A helical minibinder for a bacterial TetR-family regulator

The target was a bacterial transcriptional regulator of the TetR family, with this sequence: MTHVDAREPQQDRSRATRARLLAAAITCLAELGWSASTVAVVAERAGVSRGAAQHHFPTREALFTAALEHVTRERGEQMRRQFAEQGRQLSTEAIVEVVFGLFSGTFFRAALMLWVAAAAEPQLREQVVPLEARIGREVHRMVVDVLGVDERVDGVRETVQATLDLARGLGLANLLTDDGARRGRIARQWAHTLERTLPR

The starting design was an 83-residue minibinder: GDRAAVLLARLISFAFLLDFIDFFMSLVMRAAAARRRDGDGDDEEEDERSNRIVRSLLDLKEDVEEEFEELARELADADDDDD

Co-folded model of the target and the binder:
């Protein structure tokens, strides 16, 4: 209770336990699906007792809310560091690689599993489908802006849509097999196609 | 429960949008820094475009973060029927 208190060893273990649970939660969702991803199952994956896990997260909802907040922050910071170190140019290939990468990792797999589970609910279409449409529009606009293309030109809008659909398709294929080399080859070829077909 | 899956699906959708915003903002900012480092002269039009994009992404990020937080509060307040 003093102002010079170093952190107790129990507080350090508690923070480490929490971090392990959050990382394990997203992996469980991606690998096992929503129905199987209980606090107990996540605790087992994390190497943490059920009691310790429930101390940190009394409910599954609390666990996954915290996991989403945590992963989103870490993922954004990791990508910013990577780009800073590389000094990457704003090229069509760089843009396509980023778009394909966002749809192809464990985080996207976890999202798919949750969306599939939510799709079984009677009211999903009213609550989630409009949100997904809005998010799709925002992502589309971001890609248009970064590519610097003019959607008033015939075919441009559809070509950007196709790029995002290709990214999603490759991400879906990644559920069965993860072939990053193949994905990279497709990204490079698609970027070449965009450079030859999209006016600037 | 099942309502929780719907709420979490919405939450993860906002999280995914935040990823897009952060990655594209970082990409645009690094490209602008690379132009200055390479000494390719002053490209005022490209710098202005980059600034407009970054401002737009920051505005969107603020809106999306607010929506994410509101939904997370809704999820935290919901009664949970644990099995």
């Amino acid at each position: 209770m003093t102002h010079v208190d170093a952190r107790e060893p129990q507080q350090d273990r508690s923070r480490a336990t929490r971090a392990r649970l959050l990382a394990a939660a997203i992996t469980c969702l991606a690998e096992l699906g929503w129905s199987a991803s209980t606090v107990a199952v996540v605790a087992e994956r994390a190497g943490v007792s059920r009691g310790a896990a429930q101390h940190h997260f009394p409910t599954r909802e609390a666990l996954f809310t915290a996991a989403l907040e945590h992963v989103t922050r870490e993922r954004g910071e990791q990508m910013r560091r990577q780009f800073a170190e590389q000094g990457r140019q704003l090229s069509t290939e760089a843009i396509v690689e980023v778009v394909f990468g966002l749809f192809s990792g464990t985080f996207f797999r976890a999202a798919l599993m949750l969306w599939v589970a939510a799709a079984a609910e009677p009211q999903l279409r009213e609550q989630v489908v409009p949100l997904e449409a809005r998010i799709g529009r925002e992502v589309h606009r971001m890609v248009v802006d970064v590519l610097g293309v003019d959607e008033r030109v015939d075919g441009v809008r559809e070509t950007v849509q196709a790029t995002l659909d290709l990214a999603r398709g490759l991400g879906l294929a990644n559920l069965l097999t993860d072939d990053g080399a193949r994905r990279g080859r497709i990204a490079r070829q698609w970027a070449h196609t965009l450079e030859r077909t999209l006016p600037r | 429960g099942d309502r929780a899956a719907v709420l979490l699906a919405r939450l993860i959708s906002f999280a995914f949008l935040l990823d897009f915003i952060d990655f594209f903002m970082s990409l645009v900012m690094r490209a602008a820094a690379a132009r200055r480092r390479d000494g390719d002269g002053d490209d005022e039009e490209e710098d202005e475009r980059s600034n407009r994009i970054v401002r737009s992404l920051l505005d969107l990020k603020e809106d999306v973060e607010e929506e994410f937080e509101e939904l997370a509060r809704e999820l935290a307040d919901a009664d949970d029927d644990d099995d």

All structures and binding effects described here were computed, and none was measured in an experiment.

The binder lay against a largely helical surface of the target, making most of its contacts through its first helix. Near the start of that helix, A5 and L8 touched the target's W34, and I12 sat among target residues L68, F107, A111 and L114. Further along, the binder's F16, F20, F23 and F24 met a hydrophobic stretch that included the target's V98, L102, F103 and M142, while its D19 formed a salt bridge with target R75. The second helix added scattered contacts, among them a salt bridge from E67 to the target's R134. Every replacement below is in the binder, and each variant was made from the running best, initially the starting design.

1. The L17→I variant's affinity for the target was estimated to be lower than that of the running best. Like the leucine, isoleucine rested against the target's I135 and E138. Nearby, however, the binder's S13 lost its hydrogen bond to target E132, and a few other contacts shifted. Isoleucine branches closer to the backbone and may have seated the helix slightly differently, though the contacts at position 17 did not themselves explain the loss. L17 stayed.

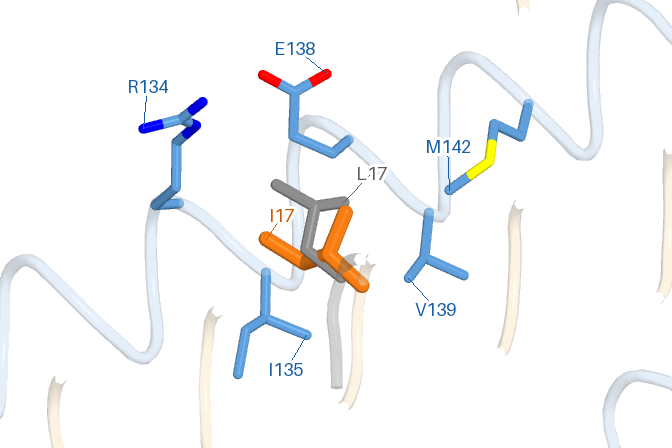
L17→I beside target residues I135, E138 and M142, with the old side chain in gray, the new one in orange and the target's residues in blue. Dashes in these pictures mark polar contacts in a single prediction; the text follows the consensus of the predictions, so the two can differ.

2. Predicted binding with A9→P/F16→M/L17→Y worsened sharply. The variant could not be placed reliably on the target, so its new contacts were unknown. Previously A9 had touched the target's L114, F16 had nestled among L102, F103, F107 and F108, and L17 had met I135 and E138. Proline disrupts a helix's backbone hydrogen bonding, methionine gives up an aromatic ring, and tyrosine needs more room than leucine. Any of these could have contributed, and none was kept.

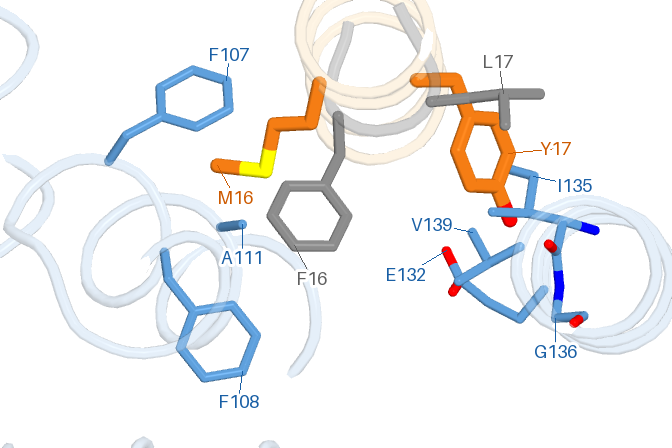
L17→Y and F16→M, with the variant laid onto the earlier design's pose, near target residues F107, F108, E132 and I135.

3. With F16→E/F24→M/R37→N engineered into the binder, the target was predicted to find it a far looser partner. No dependable binding arrangement emerged. Glutamate put a charge where F16 had faced the target's cluster of phenylalanines, a plausible source of trouble. Methionine also replaced the ring that had lain against target V98, V99, M142, V143 and V146, whereas R37 had only grazed target G87. The separate effects could not be distinguished, and the set was dropped.

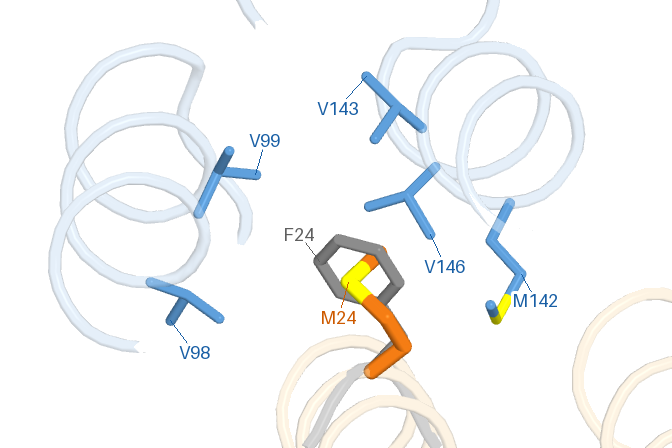
F24→M, with the variant laid onto the earlier design's pose, among target residues V98, V99, M142, V143 and V146.

4. D19→E appeared, in the model, to improve binding to the target. Aspartate had already paired with the target's R75, and glutamate preserved that salt bridge while also reaching target L102. Its extra methylene probably let it offer nonpolar surface to the leucine while keeping its charge near the arginine. Glutamate is also generally better suited to a helix than aspartate. This variant became the running best.

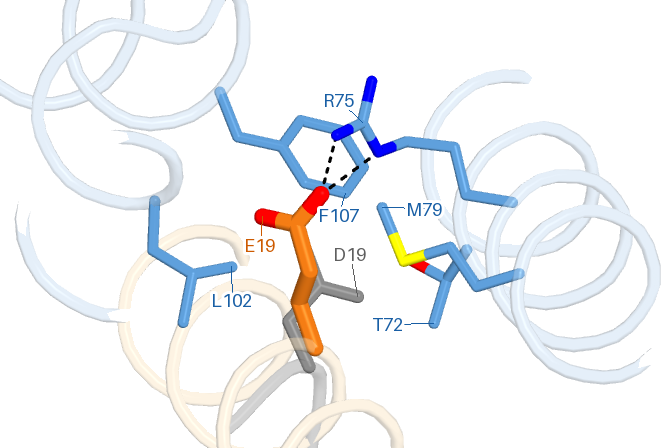
D19→E with target residues R75, L102 and F107.

5. Computed binding to the target, given L17→N/F68→W/L75→Q, dropped steeply. The model found no convincing way to seat this variant. In the running best, L17 had touched the target's I135 and E138, while on the second helix F68 had met target L68 and E69, and L75 had met target E61. Two leucines became polar amides and one ring grew larger, so lost hydrophobic contact and crowding were both possible causes. The running best was unchanged.

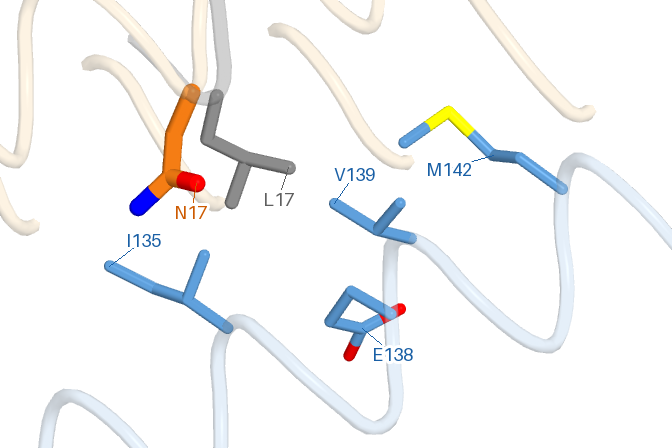
L17→N, with the variant laid onto the earlier design's pose, beside target residues I135, E138, V139 and M142.

6. Introduced into the running best, L57→T produced a predicted loss in binding to the target. From the second helix, leucine had reached the target's M142, which the first helix also touched. Threonine made no consistent contact with the target. The shorter, more polar side chain apparently left part of the methionine uncovered, and small gains near the binder's N-terminus did not compensate. L57 was retained.

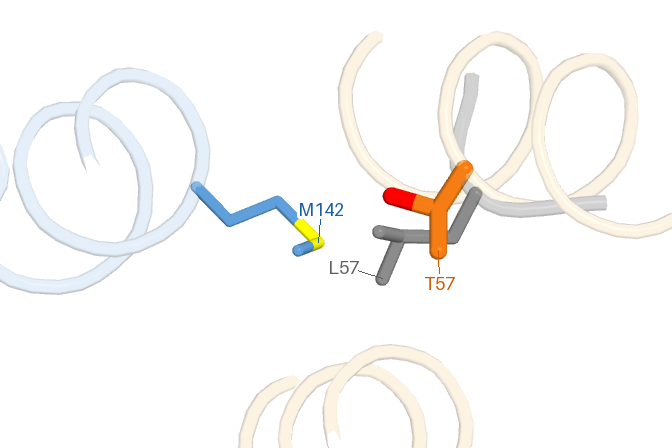
L57→T opposite target residue M142.

7. The F23→A variant's affinity for the target was estimated to be higher than that of the running best. Phenylalanine had contacted the target's M79, V98 and L102. Alanine kept only L102, but the binder's M25 now reached M79. The ring may have been too bulky for this spot, so that removing it let the helix settle more comfortably, although the contacts alone did not establish this. A23 was carried forward alongside E19.

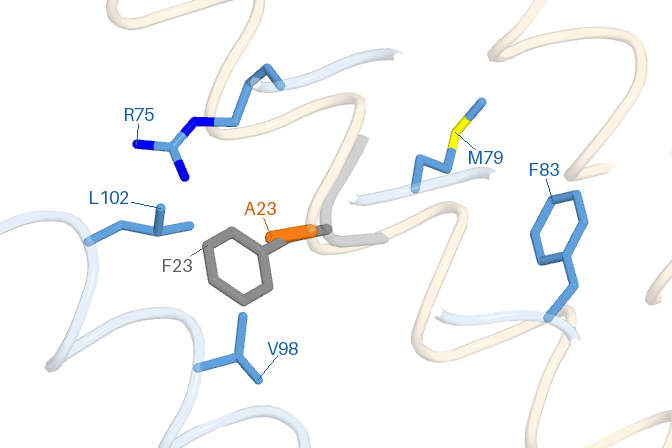
F23→A with target residues M79, V98 and L102.

8. Modelled binding with I12→R worsened greatly. Isoleucine had occupied a hydrophobic pocket formed by the target's L68, F107, A110, A111 and L114. Arginine gained a hydrogen bond to the backbone of F107 and a salt bridge with target E132, but lost L68 and L114. The binder's F14 and L18 also lost their contacts with target L131 and T72, respectively. The new polar interactions probably could not repay the cost of burying a long, charged side chain in a greasy site. The replacement was discarded.

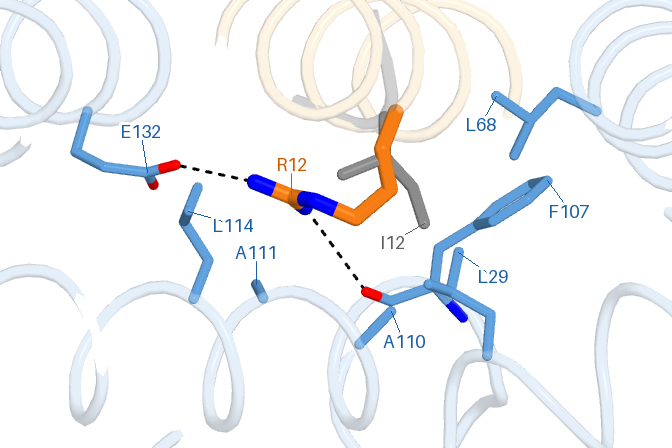
I12→R among target residues L68, F107, A111, L114 and E132.

9. With A5→I/V6→D/A23→S built into the binder, the target was expected to find it an essentially unchanged partner. Isoleucine at position 5 kept the target's W34 and added L114, A117 and A118. Aspartate at position 6 still touched target L124 but lost Q127, and serine at position 23 met target L102 as alanine had. Added packing may have offset the cost of greater polarity, or each replacement may have mattered little. None was adopted.

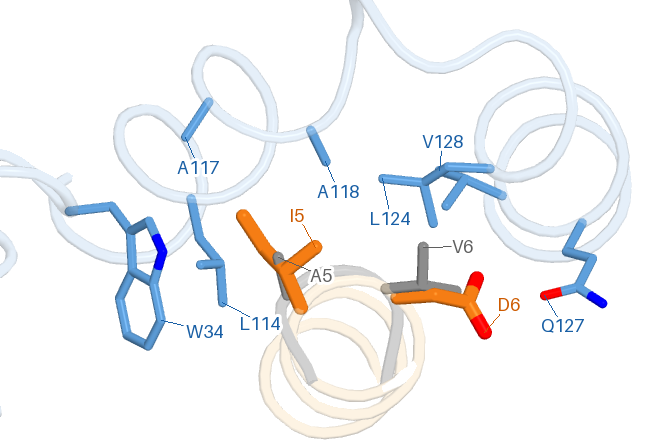
A5→I and V6→D with target residues W34, A117, A118, L124 and Q127.

10. A5→L/V6→I/I12→V appeared to improve predicted binding to the target. Leucine at position 5 extended beyond the target's W34 to A117 and A118, and isoleucine at position 6 retained target L124 and Q127. The smaller valine at position 12 gave up F107 but held the rest of its pocket. The binder's S13 also exchanged its hydrogen bond to target E132 for one to W115. This redistribution of nonpolar bulk may have improved the fit, but no single replacement could be credited. All three joined the running best.

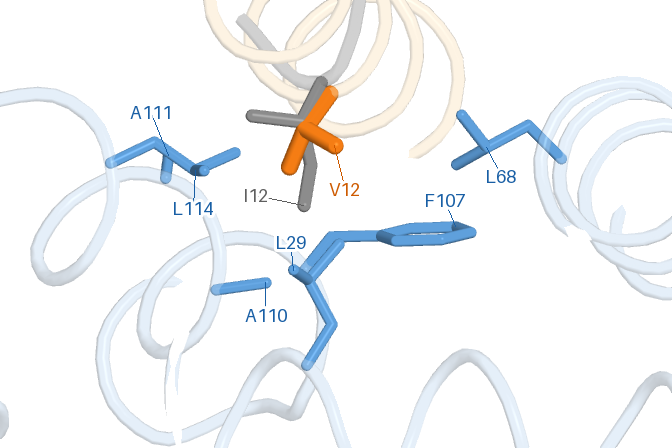
I12→V among target residues L68, F107, A110, A111 and L114.

11. Binding of the binder to the target, given F20→R, was predicted to drop severely. The arginine variant had no trustworthy bound structure. F20 had been surrounded by the target's V99, L102, F103, V139, M142 and V143, none of which offers a side-chain partner for a positive charge. Because this replacement stood alone, it strongly suggested that the pocket needed a nonpolar occupant. F20 remained.

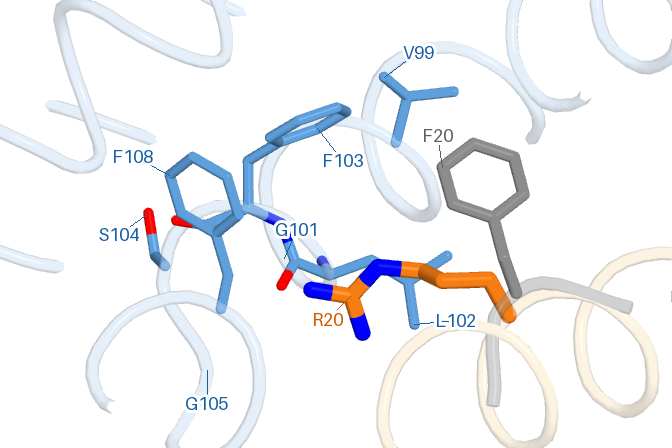
F20→R, with the variant laid onto the earlier design's pose, near target residues V99, L102, F103 and F108.

12. Introduced into the running best, E19→F/D22→F/S26→G produced a large loss in computed binding. The variant's position on the target was uncertain. E19 had paired with the target's R75 and touched L102 and F107, D22 had rested on target G76, and S26 had only brushed target M79 and F83. The set removed a salt bridge, added two bulky rings and placed a flexible glycine within the helix. Any mixture of these could have been responsible, and the set was not carried forward.

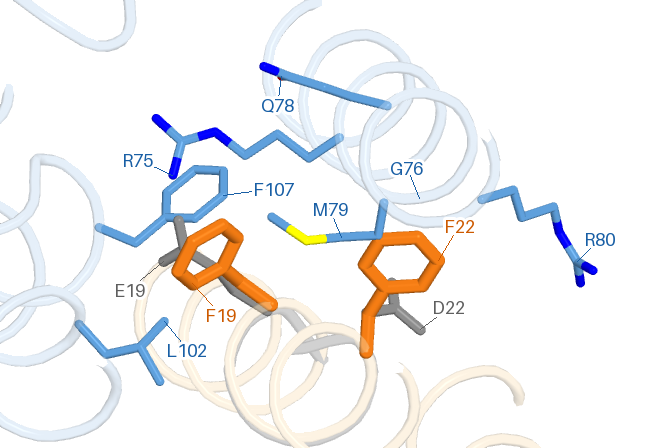
E19→F and D22→F, with the variant laid onto the earlier design's pose, near target residues R75, G76, M79 and L102.

13. The L75→F variant's affinity for the target was estimated to be close to that of the running best. Late in the second helix, leucine had touched only the target's E61, whereas phenylalanine also reached W34, F64 and T65. Further back along that helix, the binder's I53 lost contact with target D145. The broader contact brought no clear benefit, perhaps because one part of the helix gained at another's expense. L75 stayed.

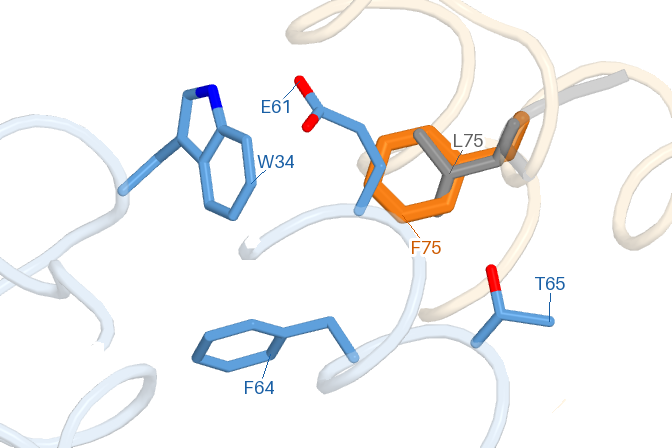
L75→F with target residues W34, E61, F64 and T65.

14. Predicted binding with L8→I held about level. Isoleucine preserved leucine's contacts with the target's L29, W34 and L114, and added F64 and L68. This hydrophobic patch seemed to accept either shape, in contrast to position 17, where the same exchange had been unfavorable. The running best kept L8.

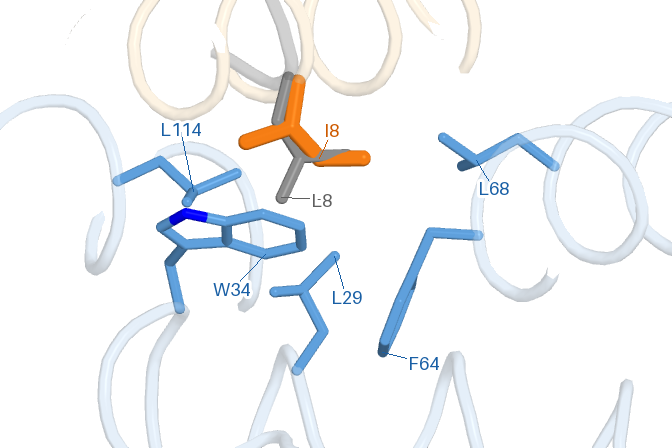
L8→I among target residues L29, W34, F64, L68 and L114.

15. With A34→L engineered into the binder, the target was predicted to find it much the same partner. Alanine had scarcely reached G87 and R88 in a target loop, and leucine lay against both. This polar edge of the site probably offered little hydrophobic surface for a larger side chain to bury. The replacement was not kept.

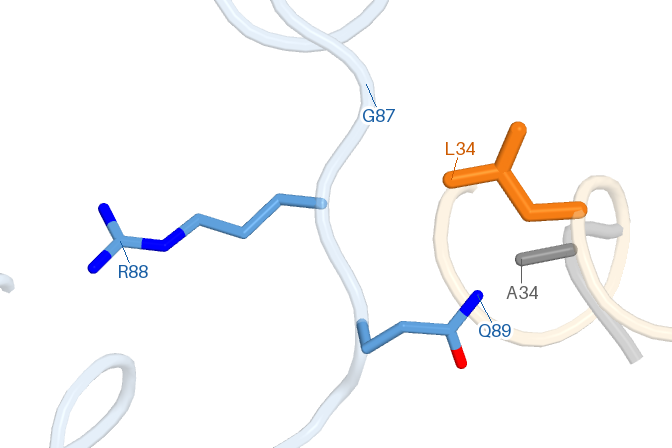
A34→L beside target residues G87, R88 and Q89.

The best design overall was that of variant 10, which differed from the start by A5→L/V6→I/I12→V/D19→E/F23→A. It was predicted to bind far better than the starting design, with a confidently modelled interface. Its sequence was: GDRALILLARLVSFAFLLEFIDAFMSLVMRAAAARRRDGDGDDEEEDERSNRIVRSLLDLKEDVEEEFEELARELADADDDDD

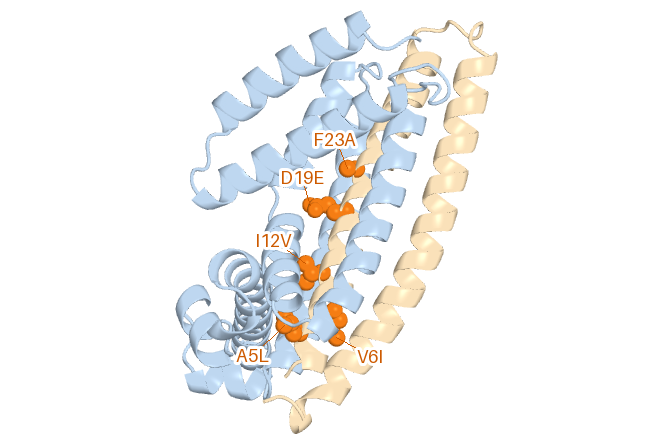
The whole final complex, with the target in pale blue, the binder in pale orange and the side chains that differ from the start as orange spheres.

For this target, the predictions favored a binder whose first helix presented a closely fitted hydrophobic face. They supported a compact aliphatic side chain at position 12, in the target's L68/A111/L114 pocket, and phenylalanine at position 20, against target F103, V139 and M142. F16 and F24 extended that face, though they were changed only in combination. Leucine was preferred over isoleucine at binder position 17 and over threonine at 57, where it covered target M142. Glutamate suited position 19, pairing with target R75 while reaching L102, and alanine suited position 23 better than phenylalanine. Larger aliphatic residues at 5 and 6 were favored as a set with V12, while the replacements at 8, 34 and 75 added contacts without a clear predicted gain. Above all, the predictions argued against burying charge in the hydrophobic pockets, even where a salt bridge could form. They also suggested caution with proline or glycine in the first helix, though both appeared only alongside other replacements.